# Side chains at the interface of a minibinder and 2-aminomuconate deaminase

The starting design is a 73-residue minibinder that lays one strand alongside a strand of its target, 2-aminomuconate deaminase from Mycobacteriaceae, and rests a helix against a nearby target helix. All structures and binding effects described here are computed predictions, not experimental measurements.

Target sequence: MTISYSSPEVGYLDQTAFKKLGFTQNVWAGDTLYLSGIAPFTGGDPEFVVEGIGSMKEQAAFILDILLKLLEAEGLTYSNLVALTVYVTSSEEFFGVAPLLVEAFGDRAPTQTLVGVSELAHPEQRIEITAIAVRG

Starting design: GKKMTPMFMTVHTKPSPEFIKKLEDLLAETKKHKADEPEGKKSIRLLEAAIKKLKENLGTGKTVTLQLSVFYS

Computed backbone of the complex, before any changes:
Amino acid sequence: MTISYSSPEVGYLDQTAFKKLGFTQNVWAGDTLYLSGIAPFTGGDPEFVVEGIGSMKEQAAFILDILLKLLEAEGLTYSNLVALTVYVTSSEEFFGVAPLLVEAFGDRAPTQTLVGVSELAHPEQRIEITAIAVRG
Amino acid sequence: GKKMTPMFMTVHTKPSPEFIKKLEDLLAETKKHKADEPEGKKSIRLLEAAIKKLKENLGTGKTVTLQLSVFYS
């Protein structure tokens, strides 16, 4: 089984931020792609810029856009997704935003787990998404 | 028209009045528009079970696990 590592440059975090924070964005294990959690951030070296402050919907839209770009950097699209875990600071607020996921995934939606949490990495962050994809 | 595919999800959350109301609103909409469809009937059963579980555990401070299959508009 081959394992490969990359953090594609897609208008997400600064490339130096991955080294600073000590993680890889995209990791292949054979035909399975594991993505680090995507937060509604840009920058990260020296500081994060929070996208969509005050709106979980805007934060989710940013995350979905970044997710698509990370998949496309690997030759994949949303239809290669098999599993999502969605972390939110309000489960009620998420259900108002979930139509974005329906629109993105259509008939080939991945499995989904929603986890309500008391806080995320930044006080203005309302949502984070992790994902697993497979080669088609 | 356009086929609406329900979103299946597992939810781990602390019960709250706000979340219960959100699910009650989704239940009402699903009953209004999807009650005669097999996927709509499944969604209704899961929503009713989830709302019951949330209400039974409201105020306990415990996280509950729910299974949902919901239509979004």

In the binder's first strand, Thr10 and His12 form backbone hydrogen bonds with target Gln112, Leu114 and Gly116. The binder's first helix meets target Ser91, Glu92 and Phe95, and both binder strands and the terminal loop also reach Phe95. Each candidate mutates the reference, meaning the best design so far, and is compared with it.

1. What follows from L23V+S73A, given that helix residue Leu23 lies against target Phe95 and terminal Ser73 grazes target Pro99? The candidate is expected to be a weaker binder and is set aside. Its placement on the target is uncertain. Valine is shorter than leucine and less suited to a helix, which may matter, but its effect cannot be separated from that of S73A.

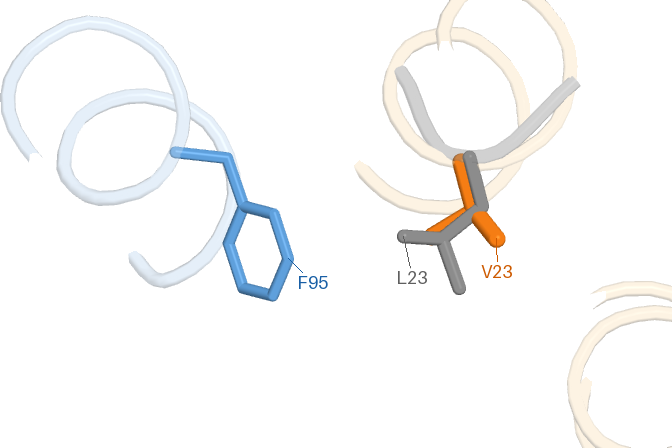
L23V is overlaid on the reference pose beside target Phe95, with the old side chain gray, the new one orange and target residues blue. In every panel, a dashed line is a polar contact in that particular model; only those that persist from model to model count as bonds in the text.

2. Met7, in the first strand, touches target Leu101 and Val102, while Ser73 brushes Pro99. How does M7A+S73M fare? Predicted stability is about unchanged, and the reference stays. Neither new residue holds a steady target contact, suggesting that Met7 contributes little here, unless the two mutations offset each other.

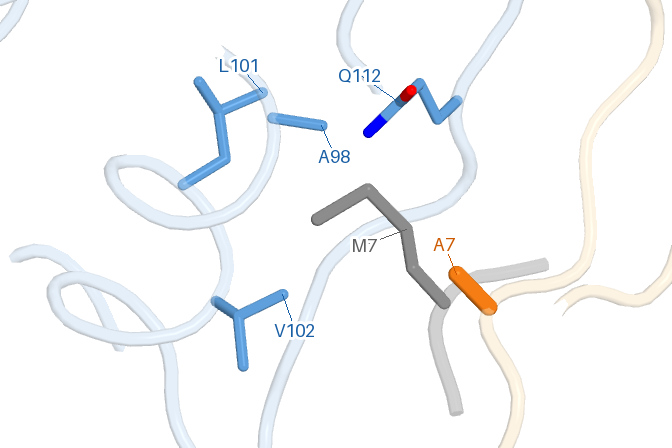
M7A is shown with target Ala98, Leu101, Val102 and Gln112.

3. What about M7L+L26E, which changes the same methionine and a helix leucine resting on target Phe95? This candidate is expected to bind about as well as the reference and is not kept. Leu7 meets target Val102 and Gln112, and Glu26 still reaches Phe95, but binder Met9 and Leu68 lose that ring. A gain from one mutation could be hiding a cost from the other.

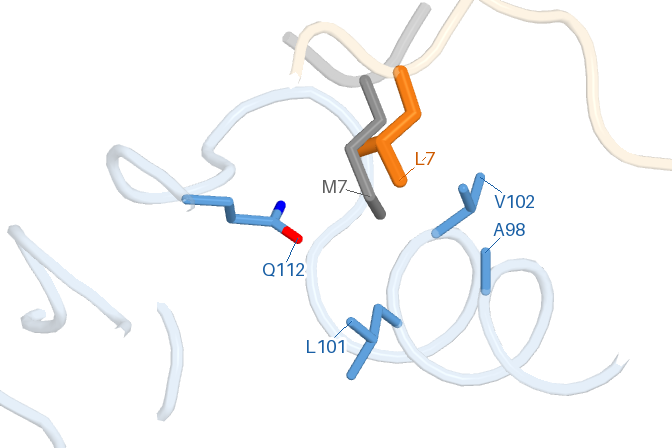
M7L appears beside target Ala98, Leu101, Val102 and Gln112.

4. Helix residue Phe19 sits against target Ser91, Glu92 and Phe95. What does adding a hydroxyl through F19Y do? It is predicted to destabilize the complex and is dropped. No reliable pose emerges, but the site may lack room for the hydroxyl or a hydrogen-bond partner to repay burying it.

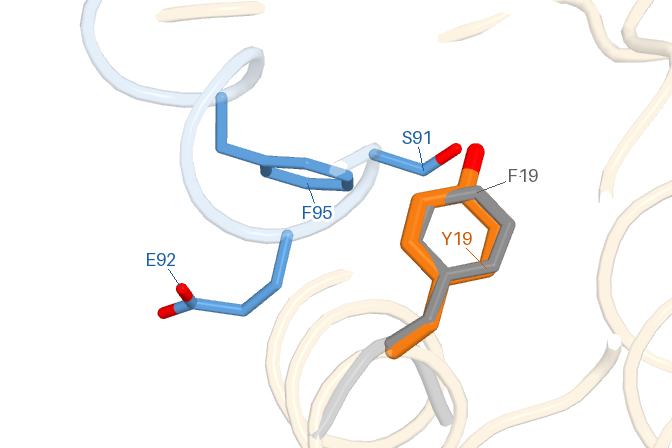
F19Y is shown with target Ser91, Glu92 and Phe95.

5. Does K22M, which removes the charge from a helix residue lying along target Glu92 and Phe95, change anything? Expected binding is about the same, so Lys22 stays. Its charge may be dispensable here, although the candidate's pose is too uncertain to show whether methionine takes over its contacts.

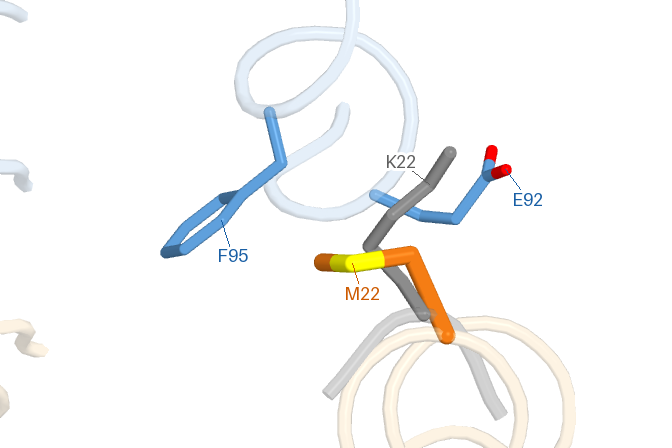
K22M appears next to target Glu92 and Phe95.

6. In the second strand, Leu68 presses on target Phe95 and Val70 just reaches it. What is the effect of L68R+V70I? A weaker binder is expected, and the reference stands. The new contacts cannot be assigned with confidence. Bringing charged arginine into a nonpolar cluster is a plausible cost, though isoleucine's added bulk could also contribute.

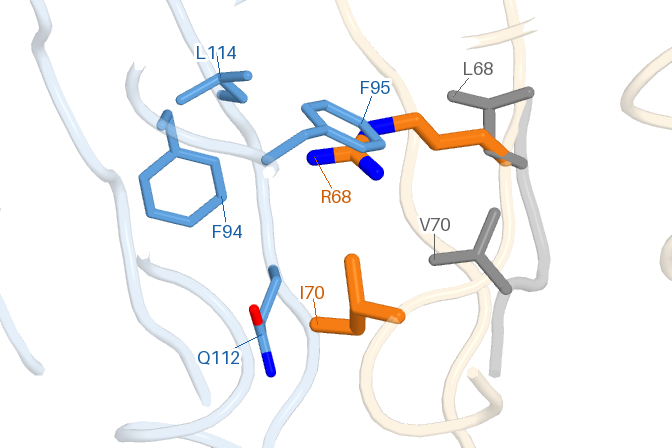
L68R+V70I is overlaid on the reference pose near target Phe94, Phe95, Gln112 and Leu114.

7. How does the first strand take V11W+T13Y, where Val11 touches target Leu114 and Thr13 hydrogen-bonds to target Ser91? The pair is predicted to destabilize the complex and is discarded. With no dependable pose, the cause is conjecture: two large rings may crowd the paired strands, and tyrosine is unlikely to put its hydroxyl where threonine does.

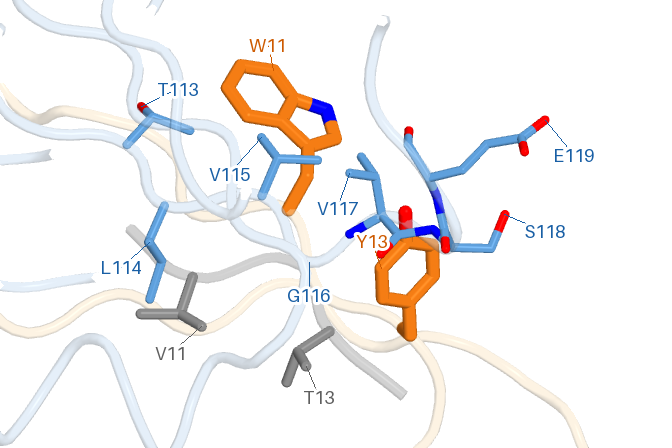
V11W+T13Y is overlaid on the reference pose along target Thr113 through Glu119.

8. What happens when F19L replaces the ring facing target Ser91, Glu92 and Phe95? The candidate is expected to be a stronger binder and becomes the reference. Leu19 keeps all three contacts, and binder Met7 gains one with target Ala98. Taken with F19Y, this suggests that a smaller nonpolar side chain fits better between the helices.

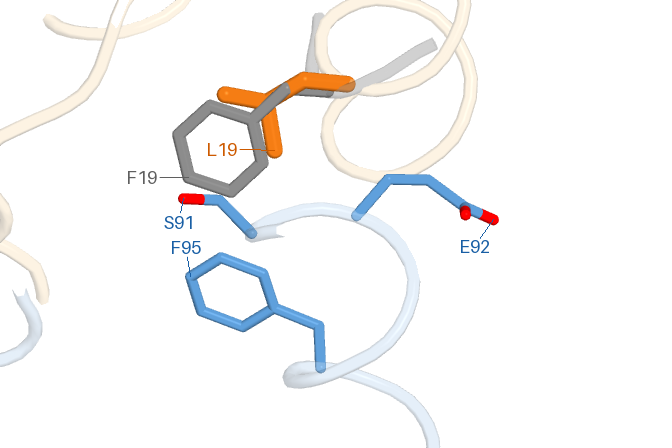
F19L is shown with target Ser91, Glu92 and Phe95.

9. Strand residue Phe8 skims target Gln112, and helix residue Glu18 lies against target Glu92. What does F8N+E18K bring? It is predicted to stabilize the complex, and both mutations carry forward. Asn8 and Lys18 make much the same contacts as their predecessors. Replacing repulsion from Glu92 with attraction is a likely explanation, but neither mutation is tested alone.

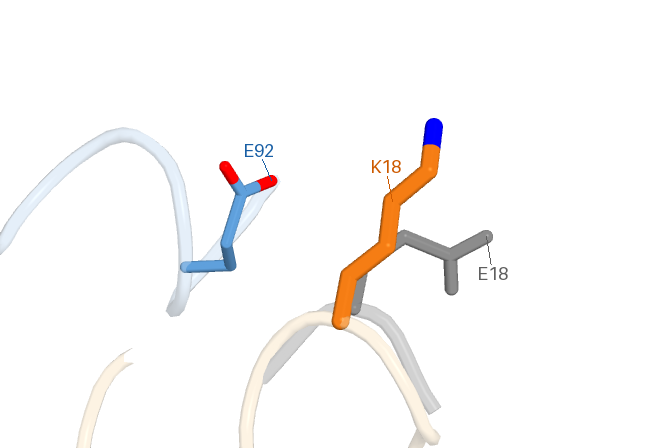
E18K appears beside target Glu92.

10. Met7 now touches target Ala98, Leu101, Val102 and Gln112, while His12 adds a contact with target Val115 to its backbone bonds. How does M7F+H12N compare? It is expected to be a weaker binder and is left behind. Phe7 retains all four neighbors, and Asn12 keeps the backbone bonds but loses Val115. That loss, or the rigid ring at position 7, may be responsible.

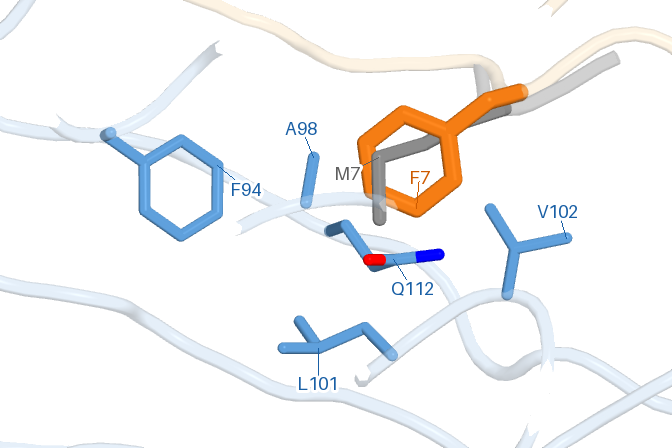
M7F is shown among target Phe94, Ala98, Leu101, Val102 and Gln112.

11. What comes of L23W, which enlarges a helix side chain resting on target Phe95? The mutation is predicted to destabilize the complex greatly, so Leu23 remains. Trp23 still touches Phe95, and the contacts alone do not explain the drop. Since the valine-containing candidate also ranks lower, the space may be best suited to leucine's size.

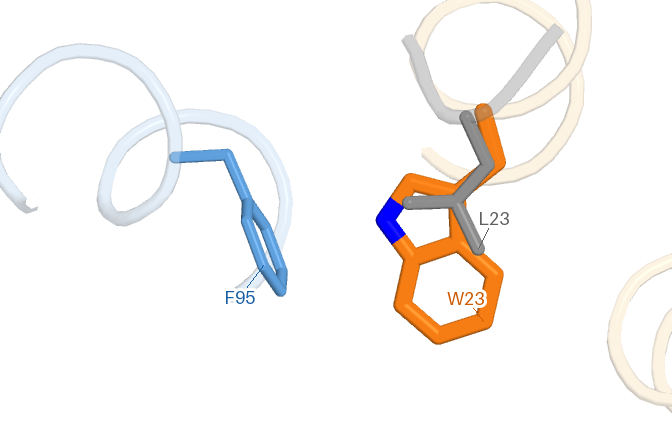
L23W appears beside target Phe95.

12. What if M7K replaces the strand methionine next to target Ala98, Leu101, Val102 and Gln112? A weaker binder is expected, and the reference holds. Lys7 touches Gln112 and hydrogen-bonds to it but leaves the three nonpolar residues. Because alanine is tolerated in candidate 2, a charge near this nonpolar patch may matter more than the lost packing.

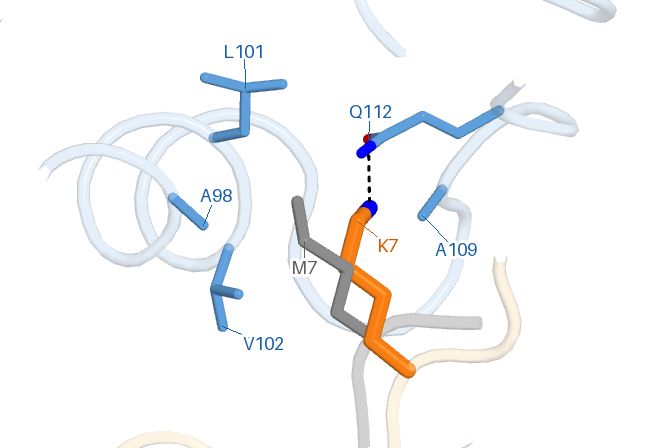
M7K is shown with target Ala98, Leu101, Val102, Ala109 and Gln112.

13. Strand residue Met9 contacts target Phe95 and Gln112, and Leu23 meets Phe95 from the helix. Where does M9Q+L23K lead? It is expected to be a much weaker binder and is not retained. The model cannot place it reliably. Two polar side chains probably disrupt the nonpolar surroundings of Phe95, and perhaps the binder's own core.

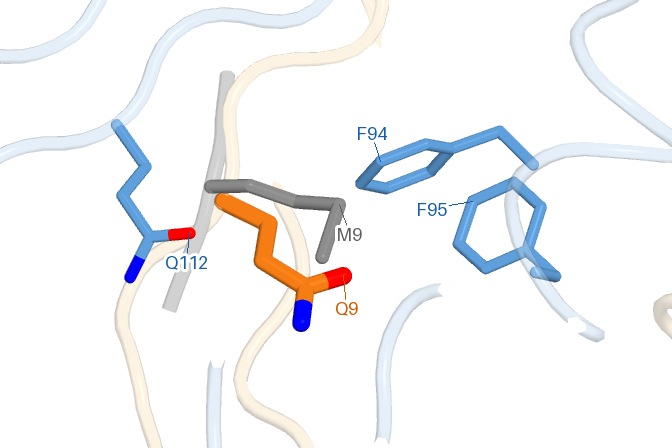
M9Q is overlaid on the reference pose near target Phe94, Phe95 and Gln112.

14. How does V11Q+K22M fare, altering the strand's contact with target Leu114 and the helix's contacts with target Glu92 and Phe95? Marked destabilization is predicted, and neither mutation is kept. The pose is uncertain. K22M alone changes little in an earlier background, so suspicion falls on polar glutamine beside Leu114.

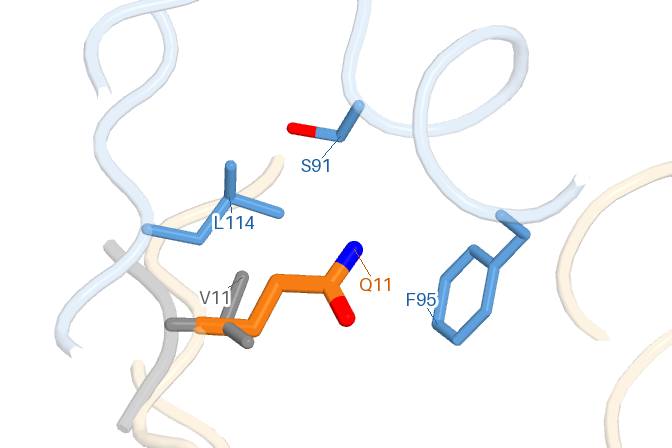
V11Q is shown with target Ser91, Phe95 and Leu114.

15. Thr10 pairs through its backbone with target Gln112 and Leu114, and Val11 leans on Leu114. What results from T10H+V11I? The candidate is expected to be a far weaker binder and is dropped. His10 preserves the backbone bonds, and Ile11 touches target Phe95 as well as Leu114, so the contacts offer no clear explanation. Crowding by isoleucine or loss of strand-favoring threonine is possible.

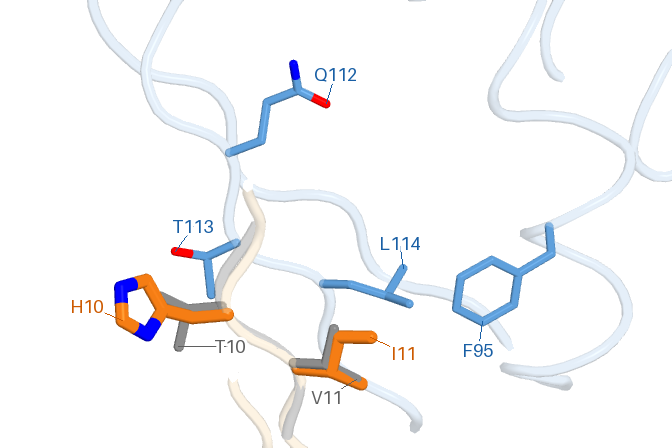
T10H+V11I appears with target Phe95, Gln112, Thr113 and Leu114.

16. In the terminal loop, Tyr72 spans target Phe95, Ala98 and Pro99. What does Y72L do? It is predicted to stabilize the complex, making this candidate the reference. Leu72 touches only Pro99, so the contacts do not account for the gain.

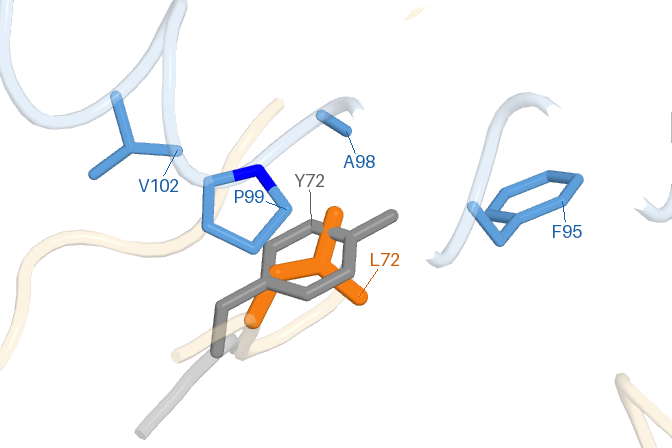
Y72L is shown with target Phe95, Ala98, Pro99 and Val102.

17. Met7 now meets target Phe94, Ala98, Leu101, Val102 and Gln112, while Leu72 rests on Pro99. How does M7L+L72Y compare? A stronger binder is expected, and both mutations carry forward. Leu7 contacts target Phe95 and Val102, while Tyr72 hydrogen-bonds to the Phe95 backbone and touches Ala98 and Pro99. Binder Asn8 gains a backbone hydrogen bond to target Gln112, and binder Met9 trades Phe95 for target Thr113 and Leu114. This design differs from the lower-ranked candidate 9 only by M7L, so leucine helps in that background, perhaps by letting the strand settle more closely.

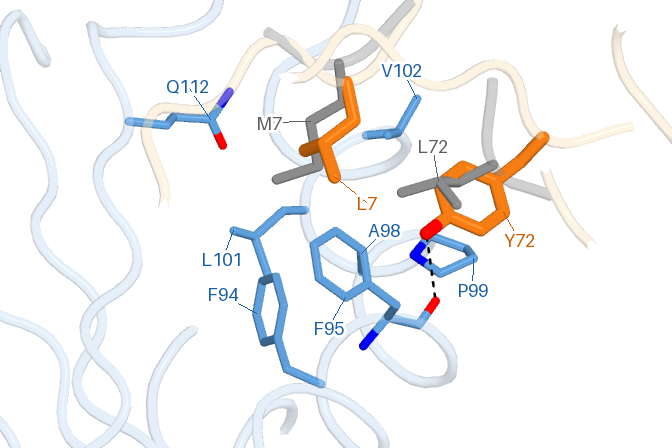
M7L+L72Y is shown with target residues including Phe95, Ala98, Pro99, Val102 and Gln112.

18. His12 pairs with target Leu114 and Gly116 and touches Val115, while Lys22 lies along target Glu92 and Phe95. What does H12Y+K22Q produce? It is predicted to destabilize the complex severely, and the reference stays. Both positions keep their contacts, with Tyr12 adding target Thr113 and Gln22 a hydrogen bond to the Glu92 backbone. However, binder Asn8 loses its bond to Gln112, and binder Met9 leaves Thr113 and regains Phe95. The strand may sit less well, though neither mutation can be singled out.

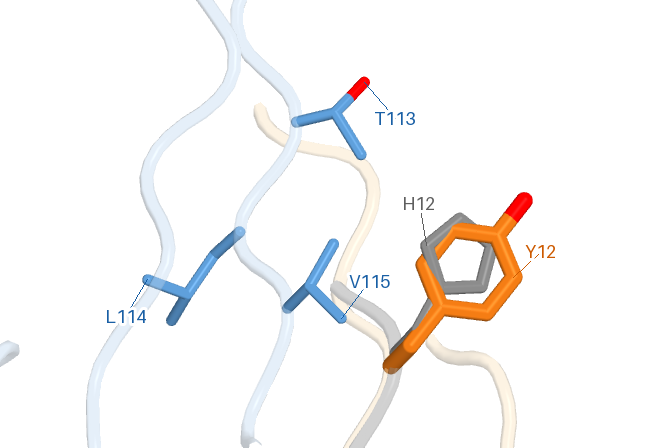
H12Y appears beside target Thr113, Leu114 and Val115.

The best design overall is candidate 17, which carries M7L+F8N+E18K+F19L relative to the start and is expected to be a much stronger binder, with a confidently modelled interface.

Final design: GKKMTPLNMTVHTKPSPKLIKKLEDLLAETKKHKADEPEGKKSIRLLEAAIKKLKENLGTGKTVTLQLSVFYS

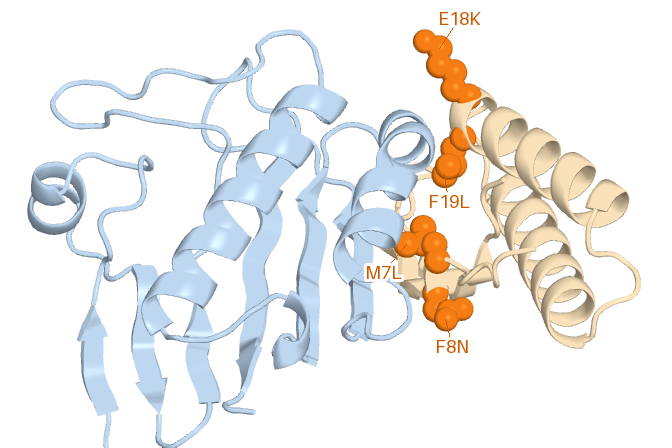
The final complex is shown with the target pale blue, the binder pale orange and the side chains that differ from the start as orange spheres.

Against this target, the predictions favor a binder strand whose backbone at positions 8, 10 and 12 bonds to target Gln112, Leu114 and Gly116. Along it, they favor leucine at 7 beside target Val102, nonpolar Met9 and compact Val11 against Leu114, His12 over Val115, and Thr13 bonded to Ser91. Around target Phe95, the preferred surface is made of medium-sized nonpolar side chains, the binder's leucines at 19, 23, 26 and 68. Lysines at 18 and 22 suit target Glu92, although the value of their charge is not established, and position 72 accepts tyrosine or leucine against Pro99.

The predictions disfavor aromatic bulk at binder positions 19 and 23 and lysine at 7. Less directly, paired mutations argue against polar or charged residues at 9, 23 and 68, anything larger than valine at 11, and replacing Thr10, His12 or Thr13, even when the replacement keeps the backbone pairing or adds a contact.